Q: A glutamine on one strand of the target lies against both CDR2 and CDR3 of the binder. What are these proteins?

A: The target is an RNA-binding S4 domain-containing protein from Lactobacillales, possibly just one domain of it, and the binder is a nanobody. Every structure and outcome here is a computed prediction, not a measurement.

Q: I have the sequences, numbered sequentially rather than by an antibody scheme.

Target: MFNNENEGWILKQQVILETEFMTLGQMLKETTVIGSGGQAKWYLAENTVLVDGEPENRRGRKLYPGMMIEVPDVGTFFMVKKGKVNNEAE

Starting binder: QVQLVESGGGVVQTGDSLMLSCTVSGHTLSDLAAGWFRQTPRKQREFVAAIGRSGVIVIYGNSVKGRFTVSRDNAKNMVYLRMNSLKPEDTAVYFCAVRRPSGGLKTEPSVYDYWGQGTQVTVSS

This is the structural model for those sequences.
Amino acid sequence: MFNNENEGWILKQQVILETEFMTLGQMLKETTVIGSGGQAKWYLAENTVLVDGEPENRRGRKLYPGMMIEVPDVGTFFMVKKGKVNNEAE
Amino acid sequence: QVQLVESGGGVVQTGDSLMLSCTVSGHTLSDLAAGWFRQTPRKQREFVAAIGRSGVIVIYGNSVKGRFTVSRDNAKNMVYLRMNSLKPEDTAVYFCAVRRPSGGLKTEPSVYDYWGQGTQVTVSS
């Protein structure tokens, strides 16, 4: 499956977790998909974000290491523990 | 006016490590995402790595994943690329670049707003 990068393969953006998890709203803010946490509810209502392949519209959804988040027209994010950056997970 | 200056390039041996630095002036780095690219004379600029404005998100090109680490120090307006386990194939001019972030990290050179002049890295067999 390819995104708009057109290189014949998919690069996953790694989101570094310094704690046990972050919420979906926090991830969207940290990746600058939204400008503030207050925008998360409206963004998720209008855009189908997939968490491990399933639609998710709750900004409080906890995201743990190993989860994959697909944000339409933006890309795919992979949650990793700090200290595990550069370890490829499938 | 925004200026980016790479440093730390040089000639090293296969298996060596090297750290590149990129000094950003004329703009607050903490507002920007940063990327590293590399180029050889006969090829298009290849994506190497990128890092979000706070350092929370990173992305690596497949050819460097596991060997290179991108980092940043926003207080010093610096971006770094630590290169371990260098191979002759890593020989290139390395460029740092920055962009205003807008939804994740990007790997395409055309979306980066400001570029350094590059630093040469040469890896001998």

How do they meet?

A: That glutamine is the target's Q13. Nearby, the binder's V56 and V58 pair backbone to backbone with the target's I16 and Q14, while CDR3 lies against the target's T31 and T32. Each candidate edits the incumbent, the best design so far, and is compared with it.

Q: After G103P in CDR3, how well does the binder bind?

A: Probably far less well. G103 makes a backbone hydrogen bond with the target's T32, and with proline no reliable pose emerges. Proline stiffens the loop and lacks an amide hydrogen, which may matter in this background.

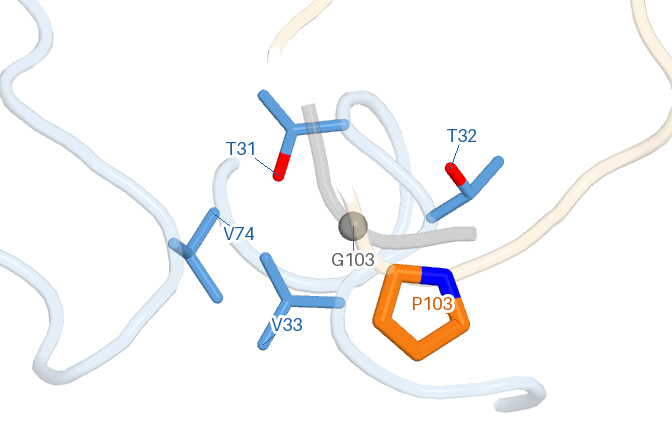
G103P is overlaid on the earlier pose near target T31, T32, V33 and V74, with the old side chain gray, the new one orange and target residues blue. Here and below, any dashes link polar atoms that lie close in one sampled model; a bond that most other predictions lack is treated as absent in the text.

Q: What happens to affinity with G104F?

A: Predicted affinity falls sharply. This CDR3 glycine bonds backbone to backbone with the target's T31, and the variant has no convincing placement. So close an approach may leave no room for a ring.

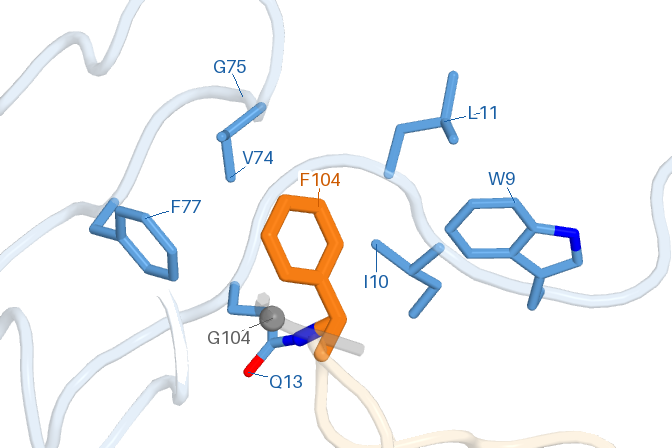
G104F is shown with target L11, Q13, V74 and F77.

Q: I'm tempted to drop S102L. Would I miss a better binder?

A: No, predicted binding declines. S102 in CDR3 only grazes the target's T32, yet leucine leaves the pose uncertain. The contacts don't explain why.

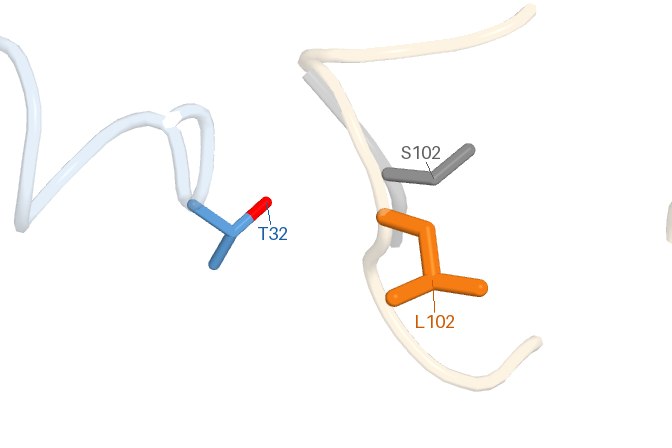
S102L is shown beside target T32.

Q: How well does the binder do after L105E?

A: Probably much worse. L105 in CDR3 rests against the target's Q13 and hydrogen-bonds to it through the backbone. Glutamate gives no dependable pose, perhaps because a charge is poorly suited to this spot.

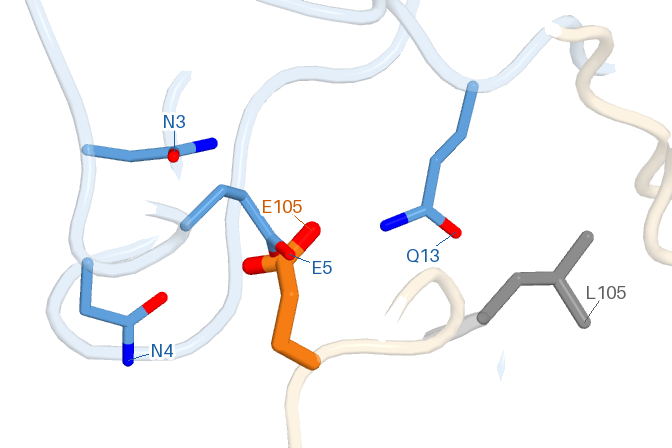
L105E is overlaid on the earlier pose near target N3, N4, E5 and Q13.

Q: What does S54T in CDR2 do to affinity?

A: Predicted affinity rises, and this becomes the incumbent. Serine and threonine both hydrogen-bond to E30 on a target helix. The hydroxyl is preserved, but the contacts don't reveal what the extra methyl adds.

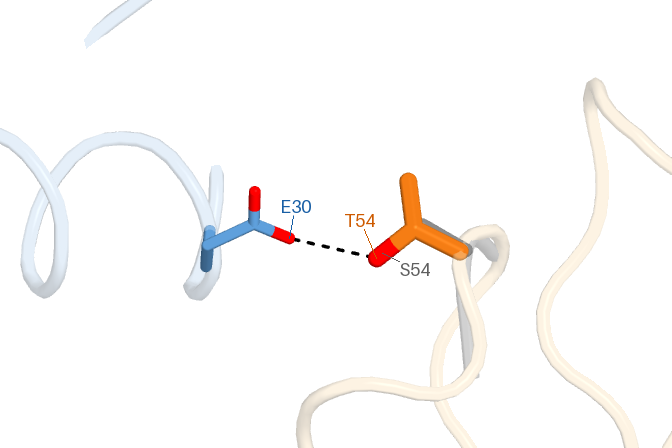
S54T is shown beside target E30.

Q: Would skipping L105I mean missing an improvement?

A: No, predicted binding drops steeply. Leucine's fit against the target's Q13 gives way to an uncertain pose. Isoleucine is just as greasy but branches nearer the backbone, so shape seems to matter.

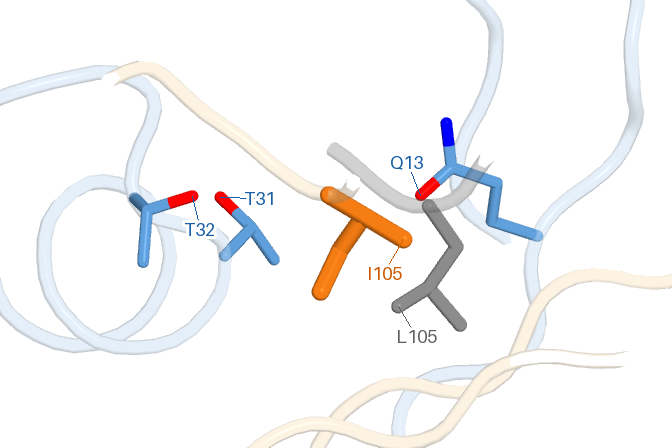
L105I is shown with target Q13, T31 and T32.

Q: With I59R and G104Q together, how well does it bind?

A: Probably far less well. I59 in CDR2 lies against the target's L11, K12 and Q13, and G104 bonds to its T31, but the variant finds no trustworthy pose. Either the new charge or the added bulk could be responsible.

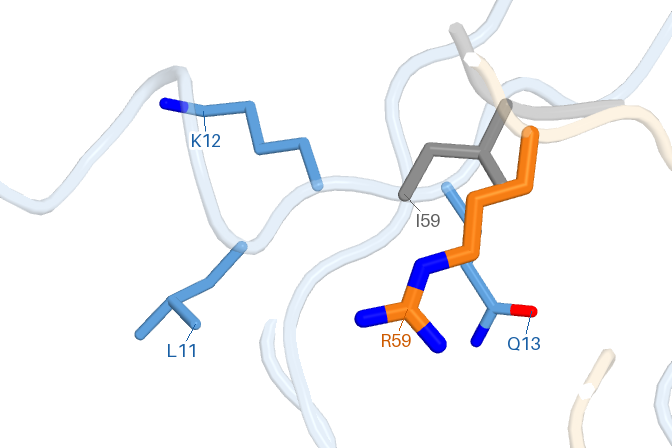
I59R is shown with target L11, K12 and Q13.

Q: What happens to affinity with I59L?

A: It is predicted to rise, giving a new incumbent with T54 and L59. Leucine stays against the target's K12 and Q13, although both this position and framework F47 lose touch with the target's L11. It may fit more comfortably, but the contacts alone don't explain the gain.

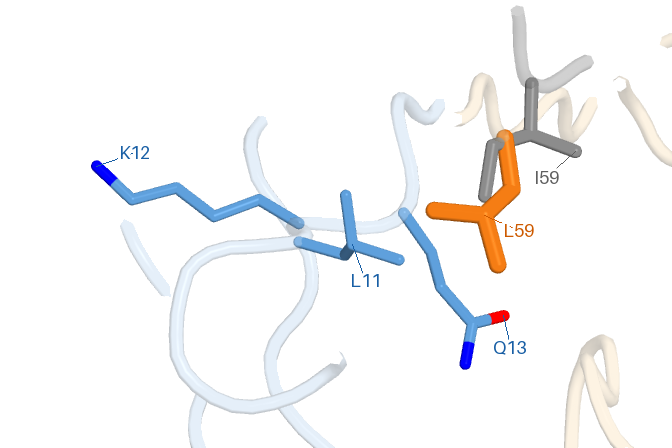
I59L is shown with target L11, K12 and Q13.

Q: Would dropping R53M cost me a better binder?

A: No, it is expected to bind far worse. R53 in CDR2 hardly reaches the target's T32, yet methionine yields no settled pose. Arginine may contribute through charge or loop support, though that is a guess.

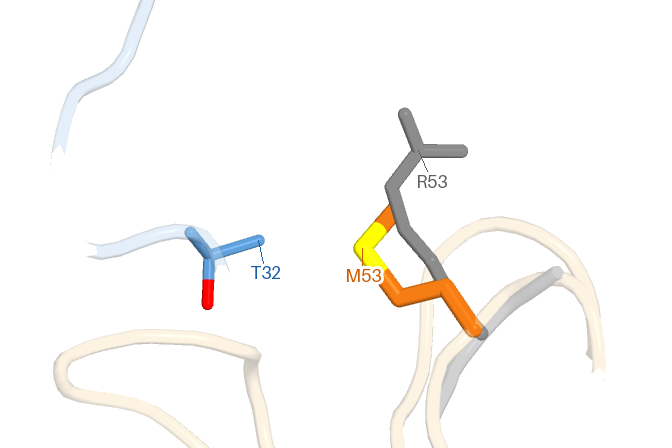
R53M is overlaid on the earlier pose near target T32.

Q: How well does it bind after L105G?

A: Probably much less well. Glycine removes the side chain that lies against the target's Q13, and the pose becomes unreliable. It could in principle keep the backbone bond, so that bond alone seems insufficient.

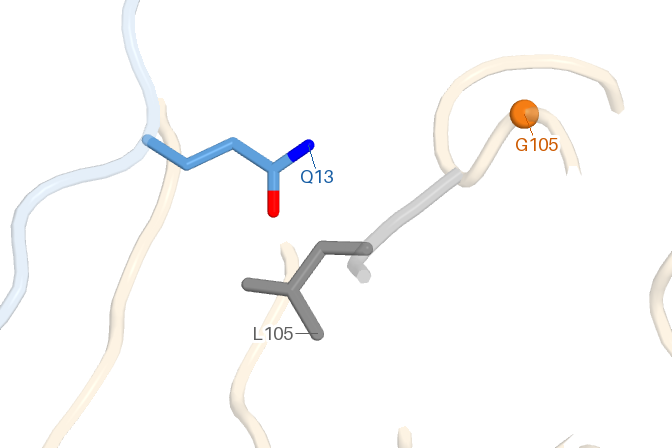
L105G is overlaid on the earlier pose near target Q13.

Q: Does K106R change affinity?

A: Predicted affinity holds steady, and the incumbent stays. At this CDR3 position, neither lysine nor arginine makes lasting contact with the target, and both are positively charged.

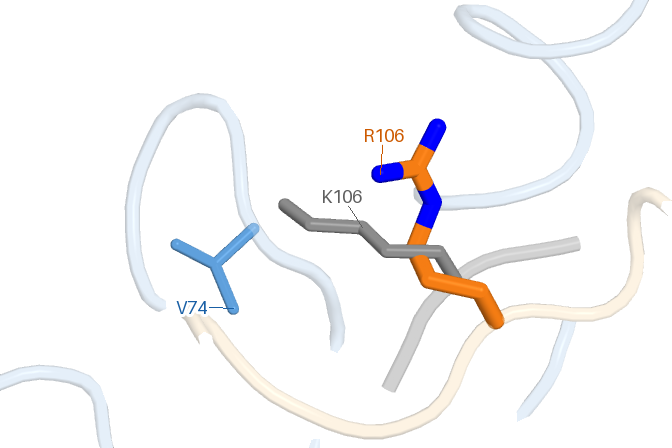
K106R is shown with target V74.

Q: I'm inclined to leave out L59N with P101A. Would I miss anything?

A: No, predicted binding is far weaker. Asparagine keeps the target's Q13 but loses K12, and alanine in CDR3 merely brushes the target's T32, where proline sat snugly. The pose also shifts. Both edits give up nonpolar surface, so neither can be singled out.

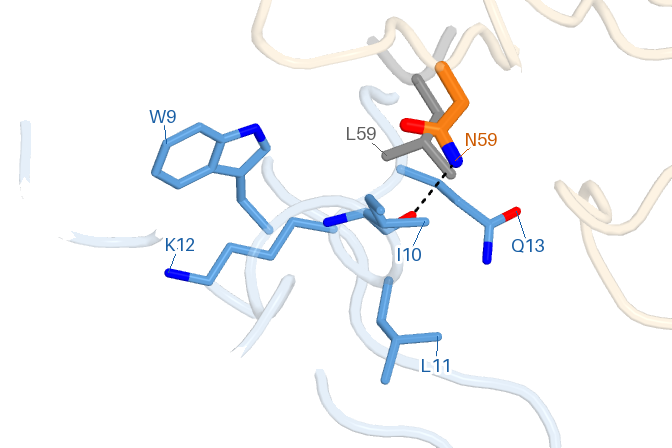
L59N is shown with target L11, K12 and Q13.

Q: How well does it bind after G103P, now alongside T54 and L59?

A: Probably better, and it becomes the incumbent. The pose shifts, and proline trades glycine's backbone bond to the target's T32 for packing against T32, V33 and V74, a largely nonpolar patch that plausibly suits its ring. The same edit fares far worse in the starting design, so background appears to matter, though how is unclear.

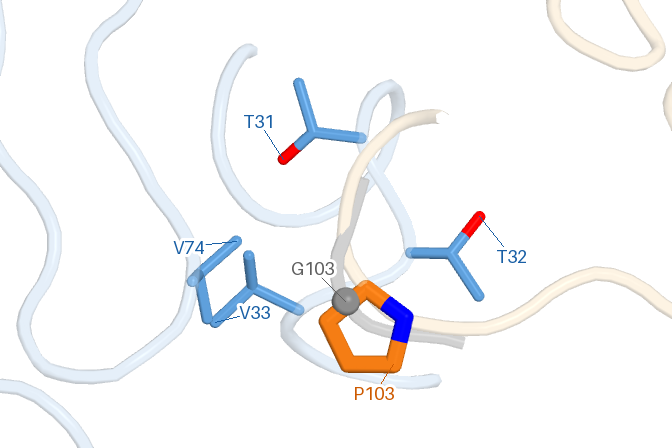
G103P is shown with target T31, T32, V33 and V74.

Q: What does L105G do to affinity with that proline present?

A: Predicted affinity again falls steeply. Leucine's contacts with the target's Q13 give way to no credible pose, so the proline apparently cannot compensate.

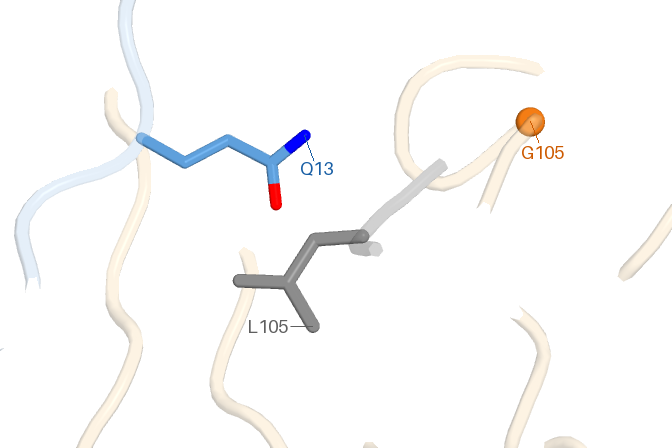
L105G is overlaid on the earlier pose near target Q13.

Q: If I skip the reversal T54S, do I miss a better binder?

A: No, it is predicted to bind about the same, so T54 stays. Either hydroxyl bonds to the target's E30. Threonine's earlier advantage doesn't show in this background.

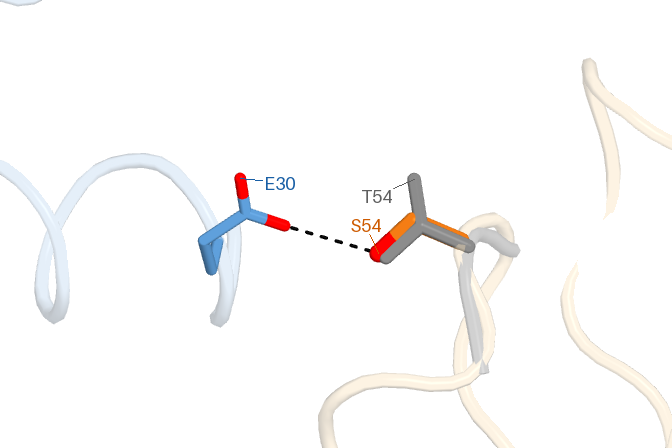
T54S is shown beside target E30.

Q: And how well does it bind after L105T?

A: Probably far less well. Where leucine lies against the target's Q13, threonine gives no reliable placement. It is shorter, more polar and branched like isoleucine, again suggesting a need for leucine's shape.

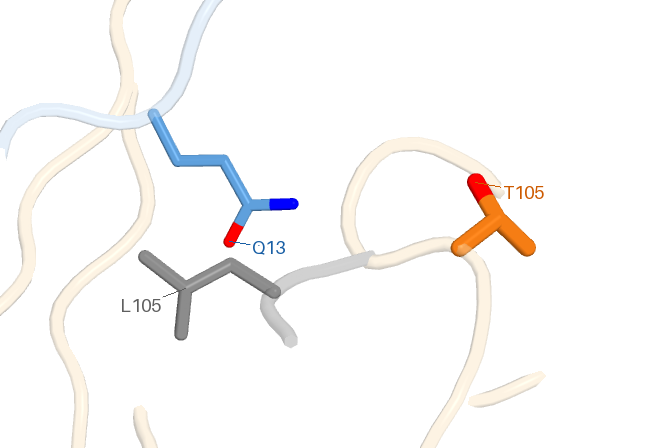
L105T is overlaid on the earlier pose near target Q13.

Q: What happens to affinity when I57L and S102T come in together?

A: Predicted affinity rises, and both join the incumbent. In CDR2, I57 lies against the target's V15 and T31, whereas leucine keeps T31 and exchanges V15 for Q13 and F77. An aromatic neighbour should suit it. Position 102 only skims the target's T31 and T32, before and after. The visible change is at 57, but neither edit is tested alone.

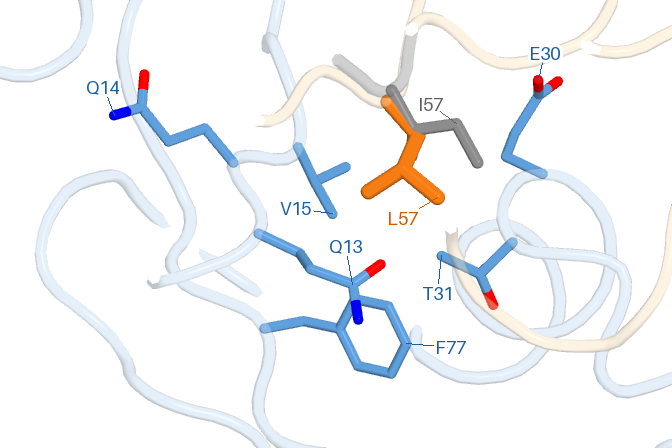
I57L is shown with target Q13, V15, T31 and F77.

Q: Would dropping T102W with P103K lose a better binder?

A: No, predicted binding declines greatly. T102's light touch and P103's packing on the target's T32, V33 and V74 give way to an uncertain pose. Tryptophan may crowd the loop, or lysine may clash with the nonpolar patch; their effects can't be separated.

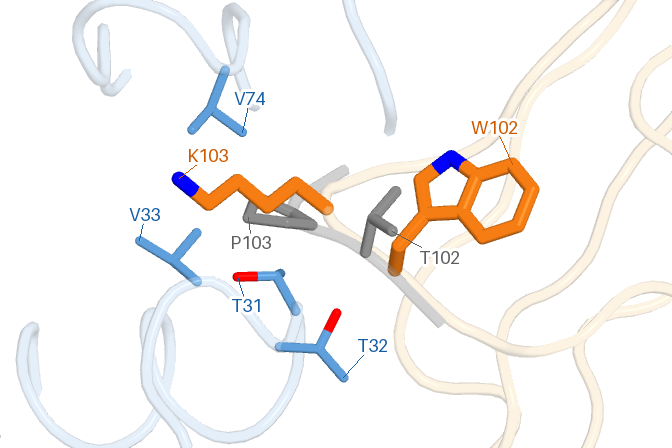
P103K and T102W are shown with target T31, T32, V33 and V74.

Q: After L57H, how well does it bind?

A: Probably much less well. Leucine nestles against the target's Q13, T31 and F77, while histidine gives no convincing pose. A flat, polar ring seems a poor match for a spot that accepts isoleucine and leucine.

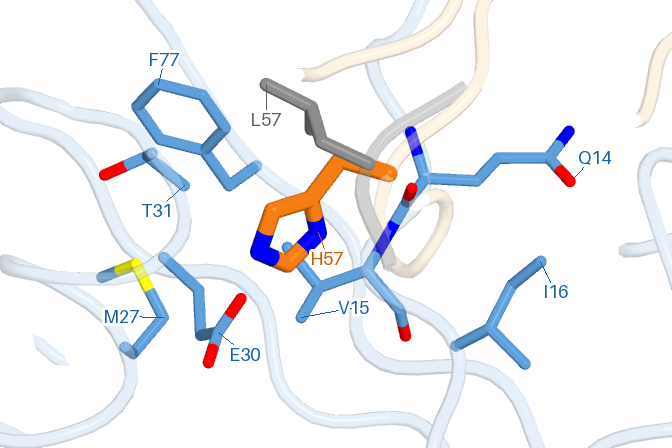
L57H is overlaid on the earlier pose near target V15, T31 and F77.

Q: Which design comes out best overall?

A: The one carrying S54T, I57L, I59L, S102T and G103P. It is predicted to bind far better than the start, with a confidently modelled interface.

Final binder: QVQLVESGGGVVQTGDSLMLSCTVSGHTLSDLAAGWFRQTPRKQREFVAAIGRTGVLVLYGNSVKGRFTVSRDNAKNMVYLRMNSLKPEDTAVYFCAVRRPTPGLKTEPSVYDYWGQGTQVTVSS

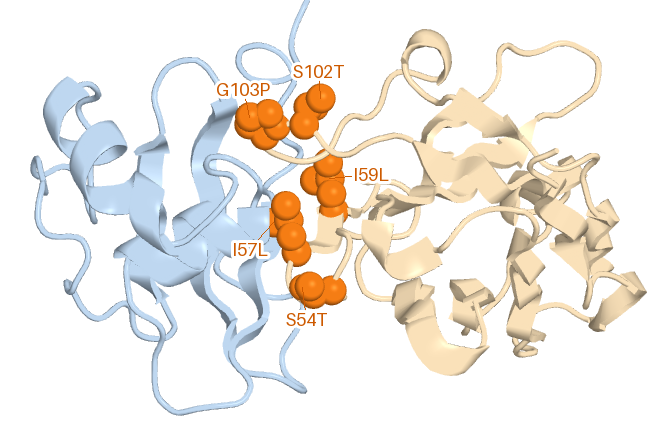
The final complex shows the target in pale blue, the binder in pale orange and the side chains that differ from the start as orange spheres.

Q: So what does this target want from a binder?

A: The predictions favor a CDR2 that pairs with the target's strand, through backbone bonds from V56 to I16 and from V58 to Q14. Around that, they favor a hydroxyl at binder position 54 for the target's E30, leucine at 57 against its Q13, T31 and F77, and leucine at 59, which in the final model meets its L11 and Q13.

In CDR3, they favor a small residue at 102, glycine at 104 for the backbone bond to the target's T31, and leucine at 105, whose backbone bonds to its Q13. Proline at 103 suits the target's T32, V33 and V74, though it helps only once T54 and L59 are present.

They disfavor bulk at 102 or 104, histidine at 57, methionine in place of R53 and every tested replacement for L105. Polar or charged residues at 59 and 103 also look risky, although that evidence comes only from paired edits.